An arginine on a loop of the target, an OmpR/PhoB-type domain-containing protein from Alphaproteobacteria, marks a site where more arginines and a lysine project from nearby helices. The binder is a 79-residue miniprotein.

Target sequence: MERALERPAPRRLLVGDVDLDPRTRSVKRGGRHVRIGPKEFRLLESLMEQPGRVLSRDELLRAVWGHAAEVELRTVDAHVSRLRRALVRGRESDPIETFRGVGYSFVER

Starting binder: QNYFYLPASVYSGDGEEALKLLRKAKNLKELQEIAKEIAERHGEPYDPTGPESREGREDAIEYAEFYGDEKLLKILREN

All structures and binding changes here are computed predictions, not measurements. Each trial is compared with the reference, the best design so far. Swapped residues always belong to the binder, and the partners they touch, including that loop arginine, R35, belong to the target.

Trial 1 makes Y11->K + E16->A + E52->A + R54->E. Y11 rests against I36 and R82, E16 pairs with R35, E52 touches A78, and R54 has no steady partner. Compared with the start, the swaps produce looser predicted binding. No reliable placement emerges, perhaps because removing two acids and adding a lysine ill suits a basic surface.

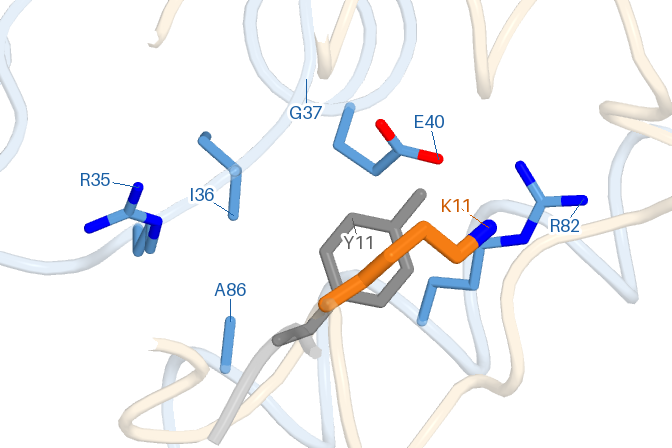
Y11->K overlaid on the earlier pose near target R35, I36 and R82, with the old side chain gray, the new orange and target residues blue. Throughout, dashed lines are the polar contacts of just the one model drawn; some don't hold up in repeat predictions, and the text doesn't count them.

Trial 2 makes E44->D + G50->S + R54->K. Only E44 has a steady contact, a salt bridge to R85. Following these swaps, the target is predicted to be bound better, and the variant becomes the reference. D44 keeps the bridge, S50 and K54 stay free, and binder Y11 gains a backbone hydrogen bond to R89. The contacts do not reveal which swap matters.

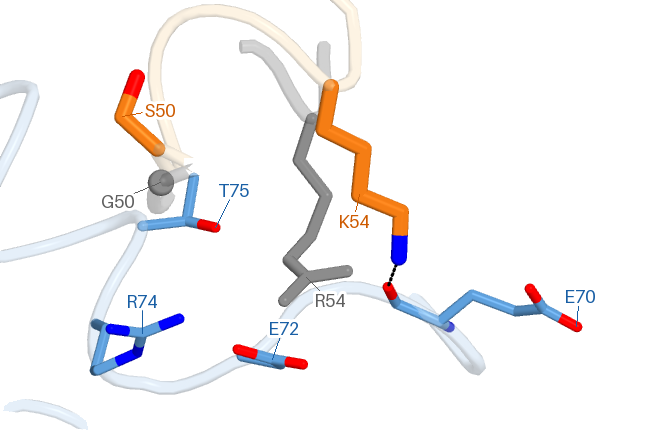
R54->K + G50->S near target E70, E72, R74 and T75.

Trial 3 makes P51->E + Y63->K + F66->M + Y67->R. P51 touches R74, while the three aromatics cover R25 and the stretch from R35 to P38. Carrying these swaps, the binder is expected to bind far worse. Its position becomes uncertain, plausibly because flat rings suit this stretch better than positive charges do.

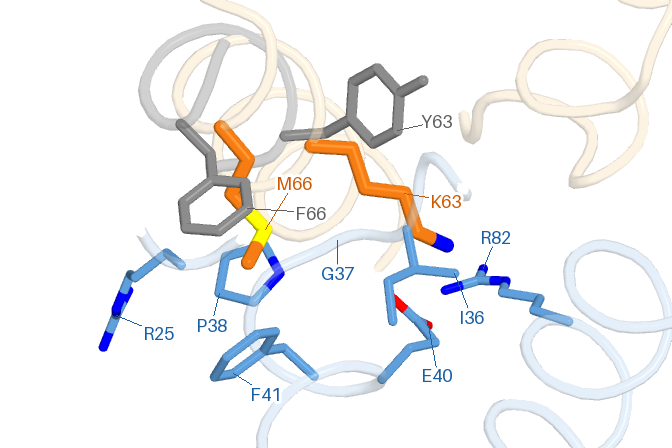
Y63->K + F66->M overlaid on the earlier pose near target R25, I36, G37 and P38.

Trial 4 makes Y11->E + G13->Y + E62->K + Y63->W. Y11 contacts R82, A86 and R89, G13 grazes R89, E62 pairs with K39, and Y63 covers I36 and G37. This variant's modelled binding is far weaker than the reference's. No clear complex forms, and repulsion between binder K62 and target K39 may contribute.

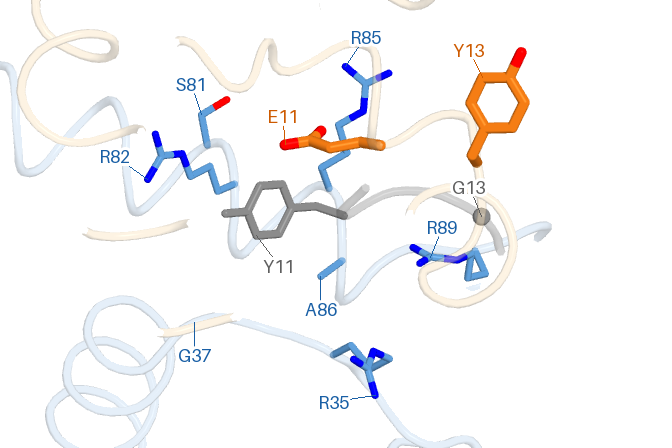
Y11->E + G13->Y overlaid on the earlier pose near target R82, A86 and R89.

Trial 5 makes S12->N + D44->F + K54->E + D59->N. S12 touches R85, D44 pairs with it, K54 is free, and D59 bridges K39 and R82. The swaps produce much looser predicted binding. The binder finds no settled position, possibly for want of the two bridging aspartates.

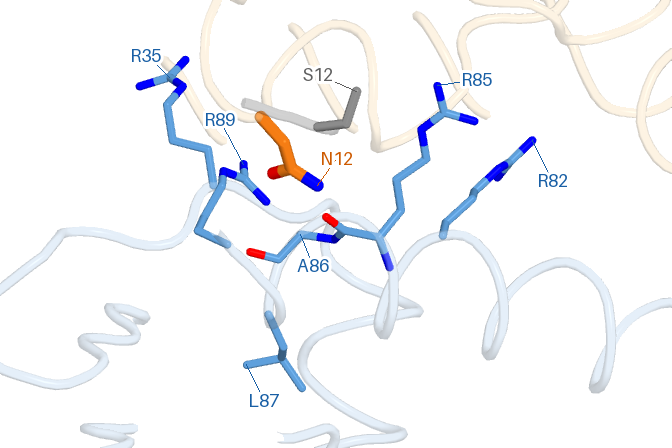
S12->N overlaid on the earlier pose near target R85, A86 and R89.

Trial 6 makes Y11->L in the first helix, where the tyrosine leans on R82 and its backbone bonds to A86 and R89. The target is predicted to be bound better, making this the reference. L11 keeps R82 and R89 and adds I36 and E40, while binder L6 gains a backbone bond to R82. The branched side chain may fit this arrangement more snugly, outweighing salt bridges lost from binder D59 to R82 and E62 to K39.

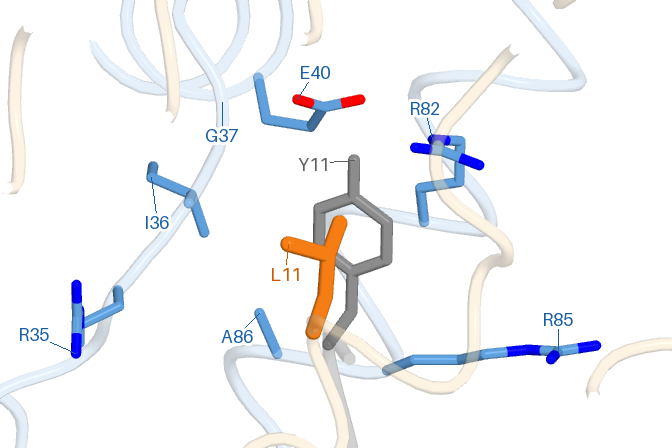
Y11->L near target I36, E40 and R82.

Trial 7 makes A8->E, replacing a first-helix alanine that touches R85. Carrying it, the binder is expected to bind worse than the reference. E8 bridges R82 and R85, but the binder shifts: its L11 leaves I36 and E40, its L6 loses R82, and its R23 approaches the like-charged R35. These costs seem to outweigh the new bridges.

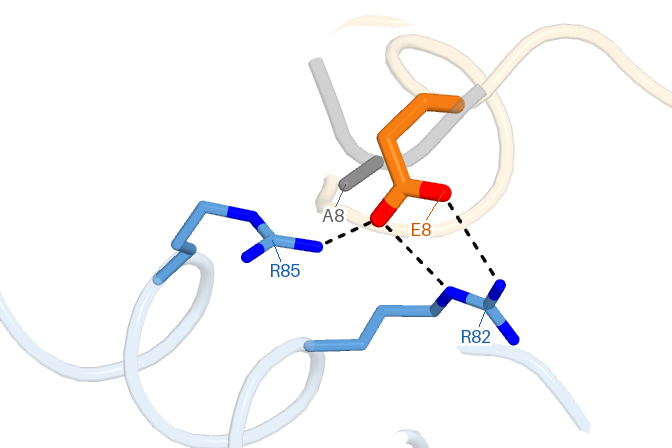
A8->E near target R82 and R85.

Trial 8 makes P7->V + L11->V + E52->F + E55->S. P7 grazes R82, L11 nestles among I36, E40 and R82, and E52 and E55 pair with R82 and K39 respectively. This variant's modelled binding is far weaker. Its contacts are unresolved, though lost acids and valine's shorter reach are plausible causes.

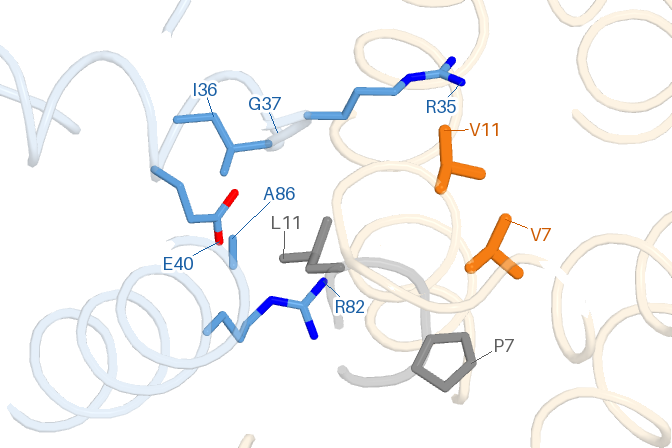
L11->V + P7->V overlaid on the earlier pose near target I36, E40 and R82.

Trial 9 makes L6->Q + P7->A + S12->H + E62->G. The backbones of L6 and S12 bond to R82 and R89 respectively, P7 brushes R82, and E62 rests on P38. The swaps produce much looser predicted binding, without a dependable placement. Glycine may both remove packing and destabilize the binder's fourth helix.

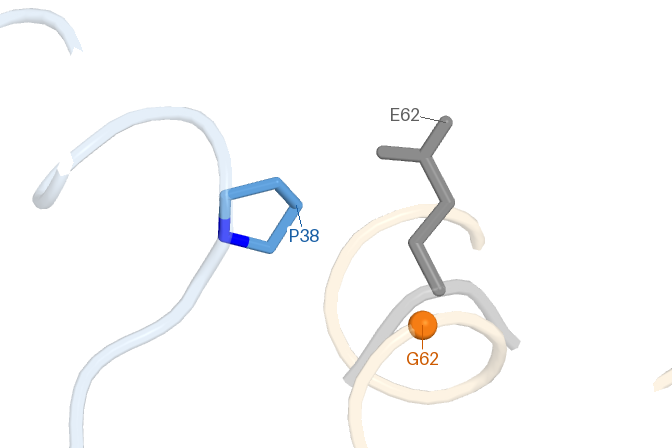
E62->G near target P38.

Trial 10 makes A8->E + L11->Y + E17->K + D44->E. A8 touches R85, L11 meets I36, E40 and R82, E17 is free, and D44 pairs with R85. Following these swaps, the target is predicted to be bound better, and all four pass into the reference. E8 bridges R82 and R85, Y11 lies on G37 and R82, and K17 and E44 lack steady partners. The binder shifts, bringing its G13 backbone and L19 onto R35, although its R23 also comes close. Since E8 alone hurt and leucine earlier beat tyrosine, their value apparently depends on their neighbors and on how the binder sits.

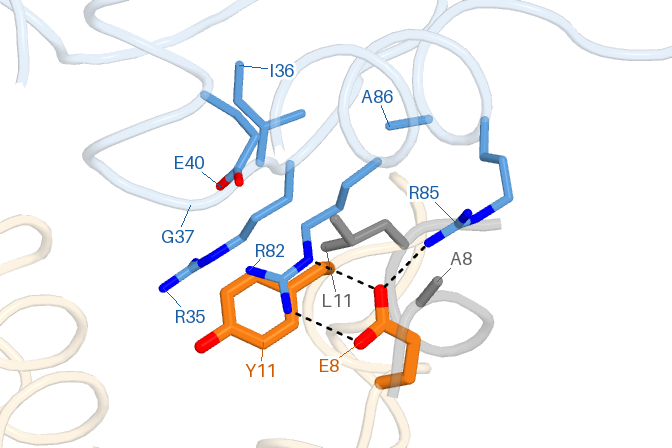
L11->Y + A8->E near target G37, R82 and R85.

Trial 11 makes E8->M + R23->F + E62->Q + Y63->D. E8 bridges R82 and R85, R23 lies near R35, E62 bridges K39 and R42, and Y63 bonds to R35 while covering G37 and P38. Carrying these swaps, the binder is expected to bind far worse. It has no clear seat, suggesting that any relief from repulsion cannot repay the lost bridges and ring.

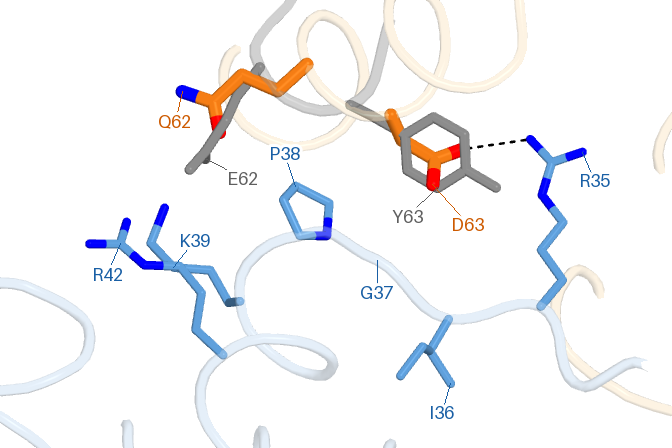
Y63->D + E62->Q near target R35, P38, K39 and R42.

Trial 12 makes E8->N + V10->G + D14->A + Y63->F. E8 holds R82 and R85, V10 grazes R35, D14 pairs with R89, and Y63 hydrogen-bonds to R35. This variant's modelled binding is far weaker. Placement is uncertain, perhaps because two carboxylates and a hydroxyl, all good arginine partners, vanish together.

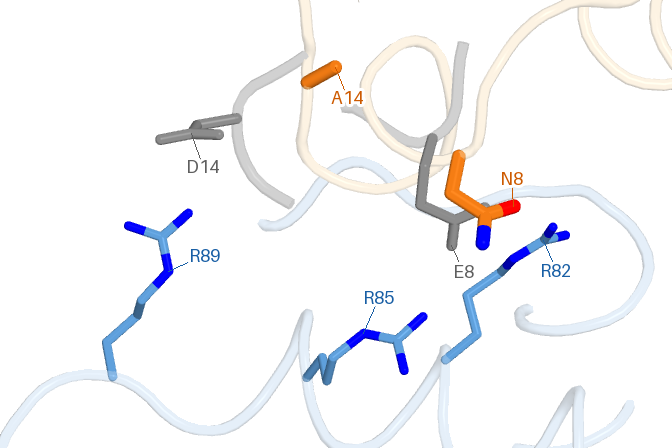
E8->N + D14->A overlaid on the earlier pose near target R82, R85 and R89.

Trial 13 makes V10->Y + Y11->Q + L19->E + F66->W. V10 brushes R35, L19 rests on it, Y11 covers G37 and R82, and F66 meets R25, P38 and F41. The swaps produce much looser predicted binding. Yet the Y10 backbone bonds to R35, Q11 bonds to R82, E19 pairs with R35, and W66 adds I36 and G37. These contacts do not explain the loss, though stripping water from polar groups can cost more than their bonds return.

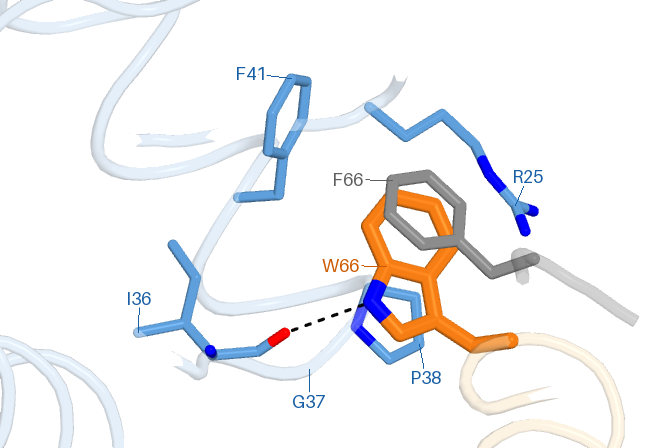
F66->W near target R25, I36, G37, P38 and F41.

Trial 14 makes E8->Q + S12->E + D14->S + L19->I. E8 bridges R82 and R85, the S12 backbone and D14 hold R89, and L19 touches R35. Following these swaps, the target is predicted to be bound far worse. No reliable complex appears, and the added acid seemingly cannot replace the two removed.

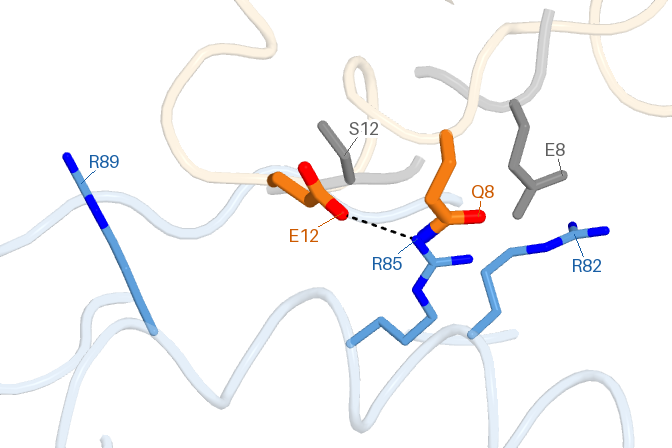
S12->E + E8->Q near target R82, R85 and R89.

Trial 15 makes D14->G + E16->H + Y63->W + Y67->R. D14 pairs with R89, the other three engage R35, and Y67 also bonds to the I36 backbone. Carrying these swaps, the binder is expected to bind far worse. Its position is unresolved, plausibly because acids disappear while an arginine arrives beside target R35.

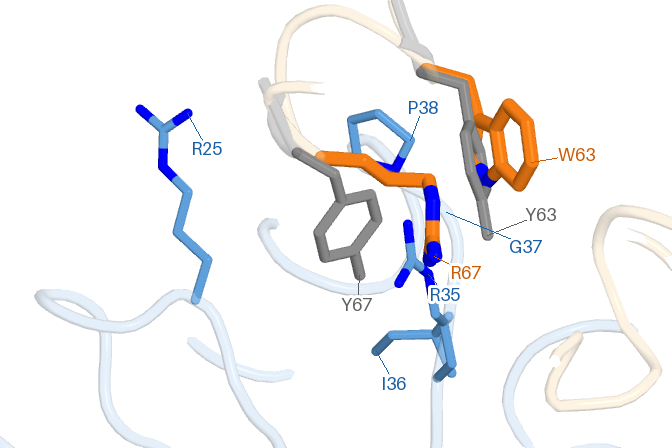
Y63->W + Y67->R overlaid on the earlier pose near target R35, I36 and G37.

Trial 16 makes E62->L, replacing a fourth-helix glutamate that rests on P38 and bridges K39 and R42. This variant's modelled binding is far weaker than the reference's, with no settled placement. Leucine offers bulk without charge, so this lone swap suggests that the present arrangement depends on the carboxylate.

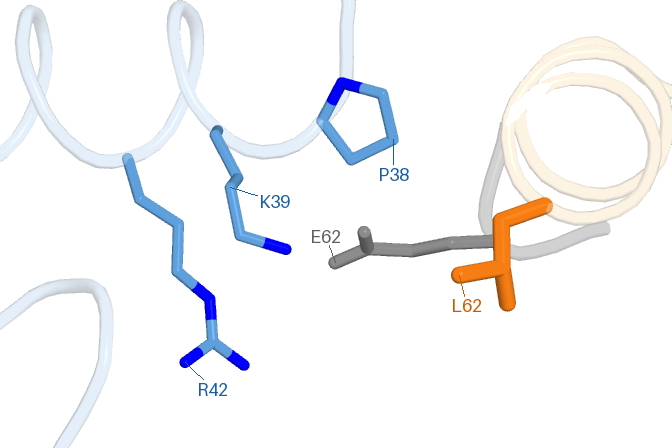
E62->L near target P38, K39 and R42.

The best design is that of trial 10, predicted to bind far better than the start. With positions 11 and 44 restored, its net swaps are A8->E + E17->K + G50->S + R54->K.

Final binder: QNYFYLPESVYSGDGEKALKLLRKAKNLKELQEIAKEIAERHGEPYDPTSPESKEGREDAIEYAEFYGDEKLLKILREN

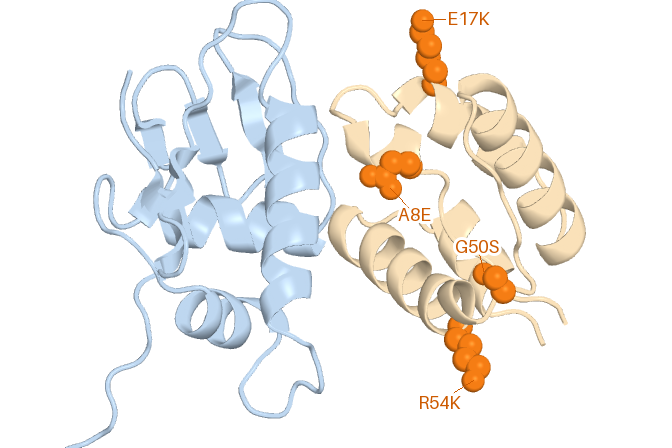
The final complex, with the target pale blue, the binder pale orange and side chains that differ from the start as orange spheres.

The predictions favor a binder that meets this basic site with well-placed acids around an aromatic patch. The clearest case is binder E62, facing K39 and R42. Evidence from grouped swaps also supports binder E8 against R82 and R85, D14 against R89, and E16 against R35, although E8 is unfavorable in an earlier setting. Binder Y63, F66 and Y67 cover R25 and the stretch from R35 to P38, L19 supports R35, and position 11 takes leucine or tyrosine against R82, depending on context. The predictions disfavor combinations that strip the bridging acids or replace the rings with charged side chains, and they do not reward extra polar contacts for their own sake.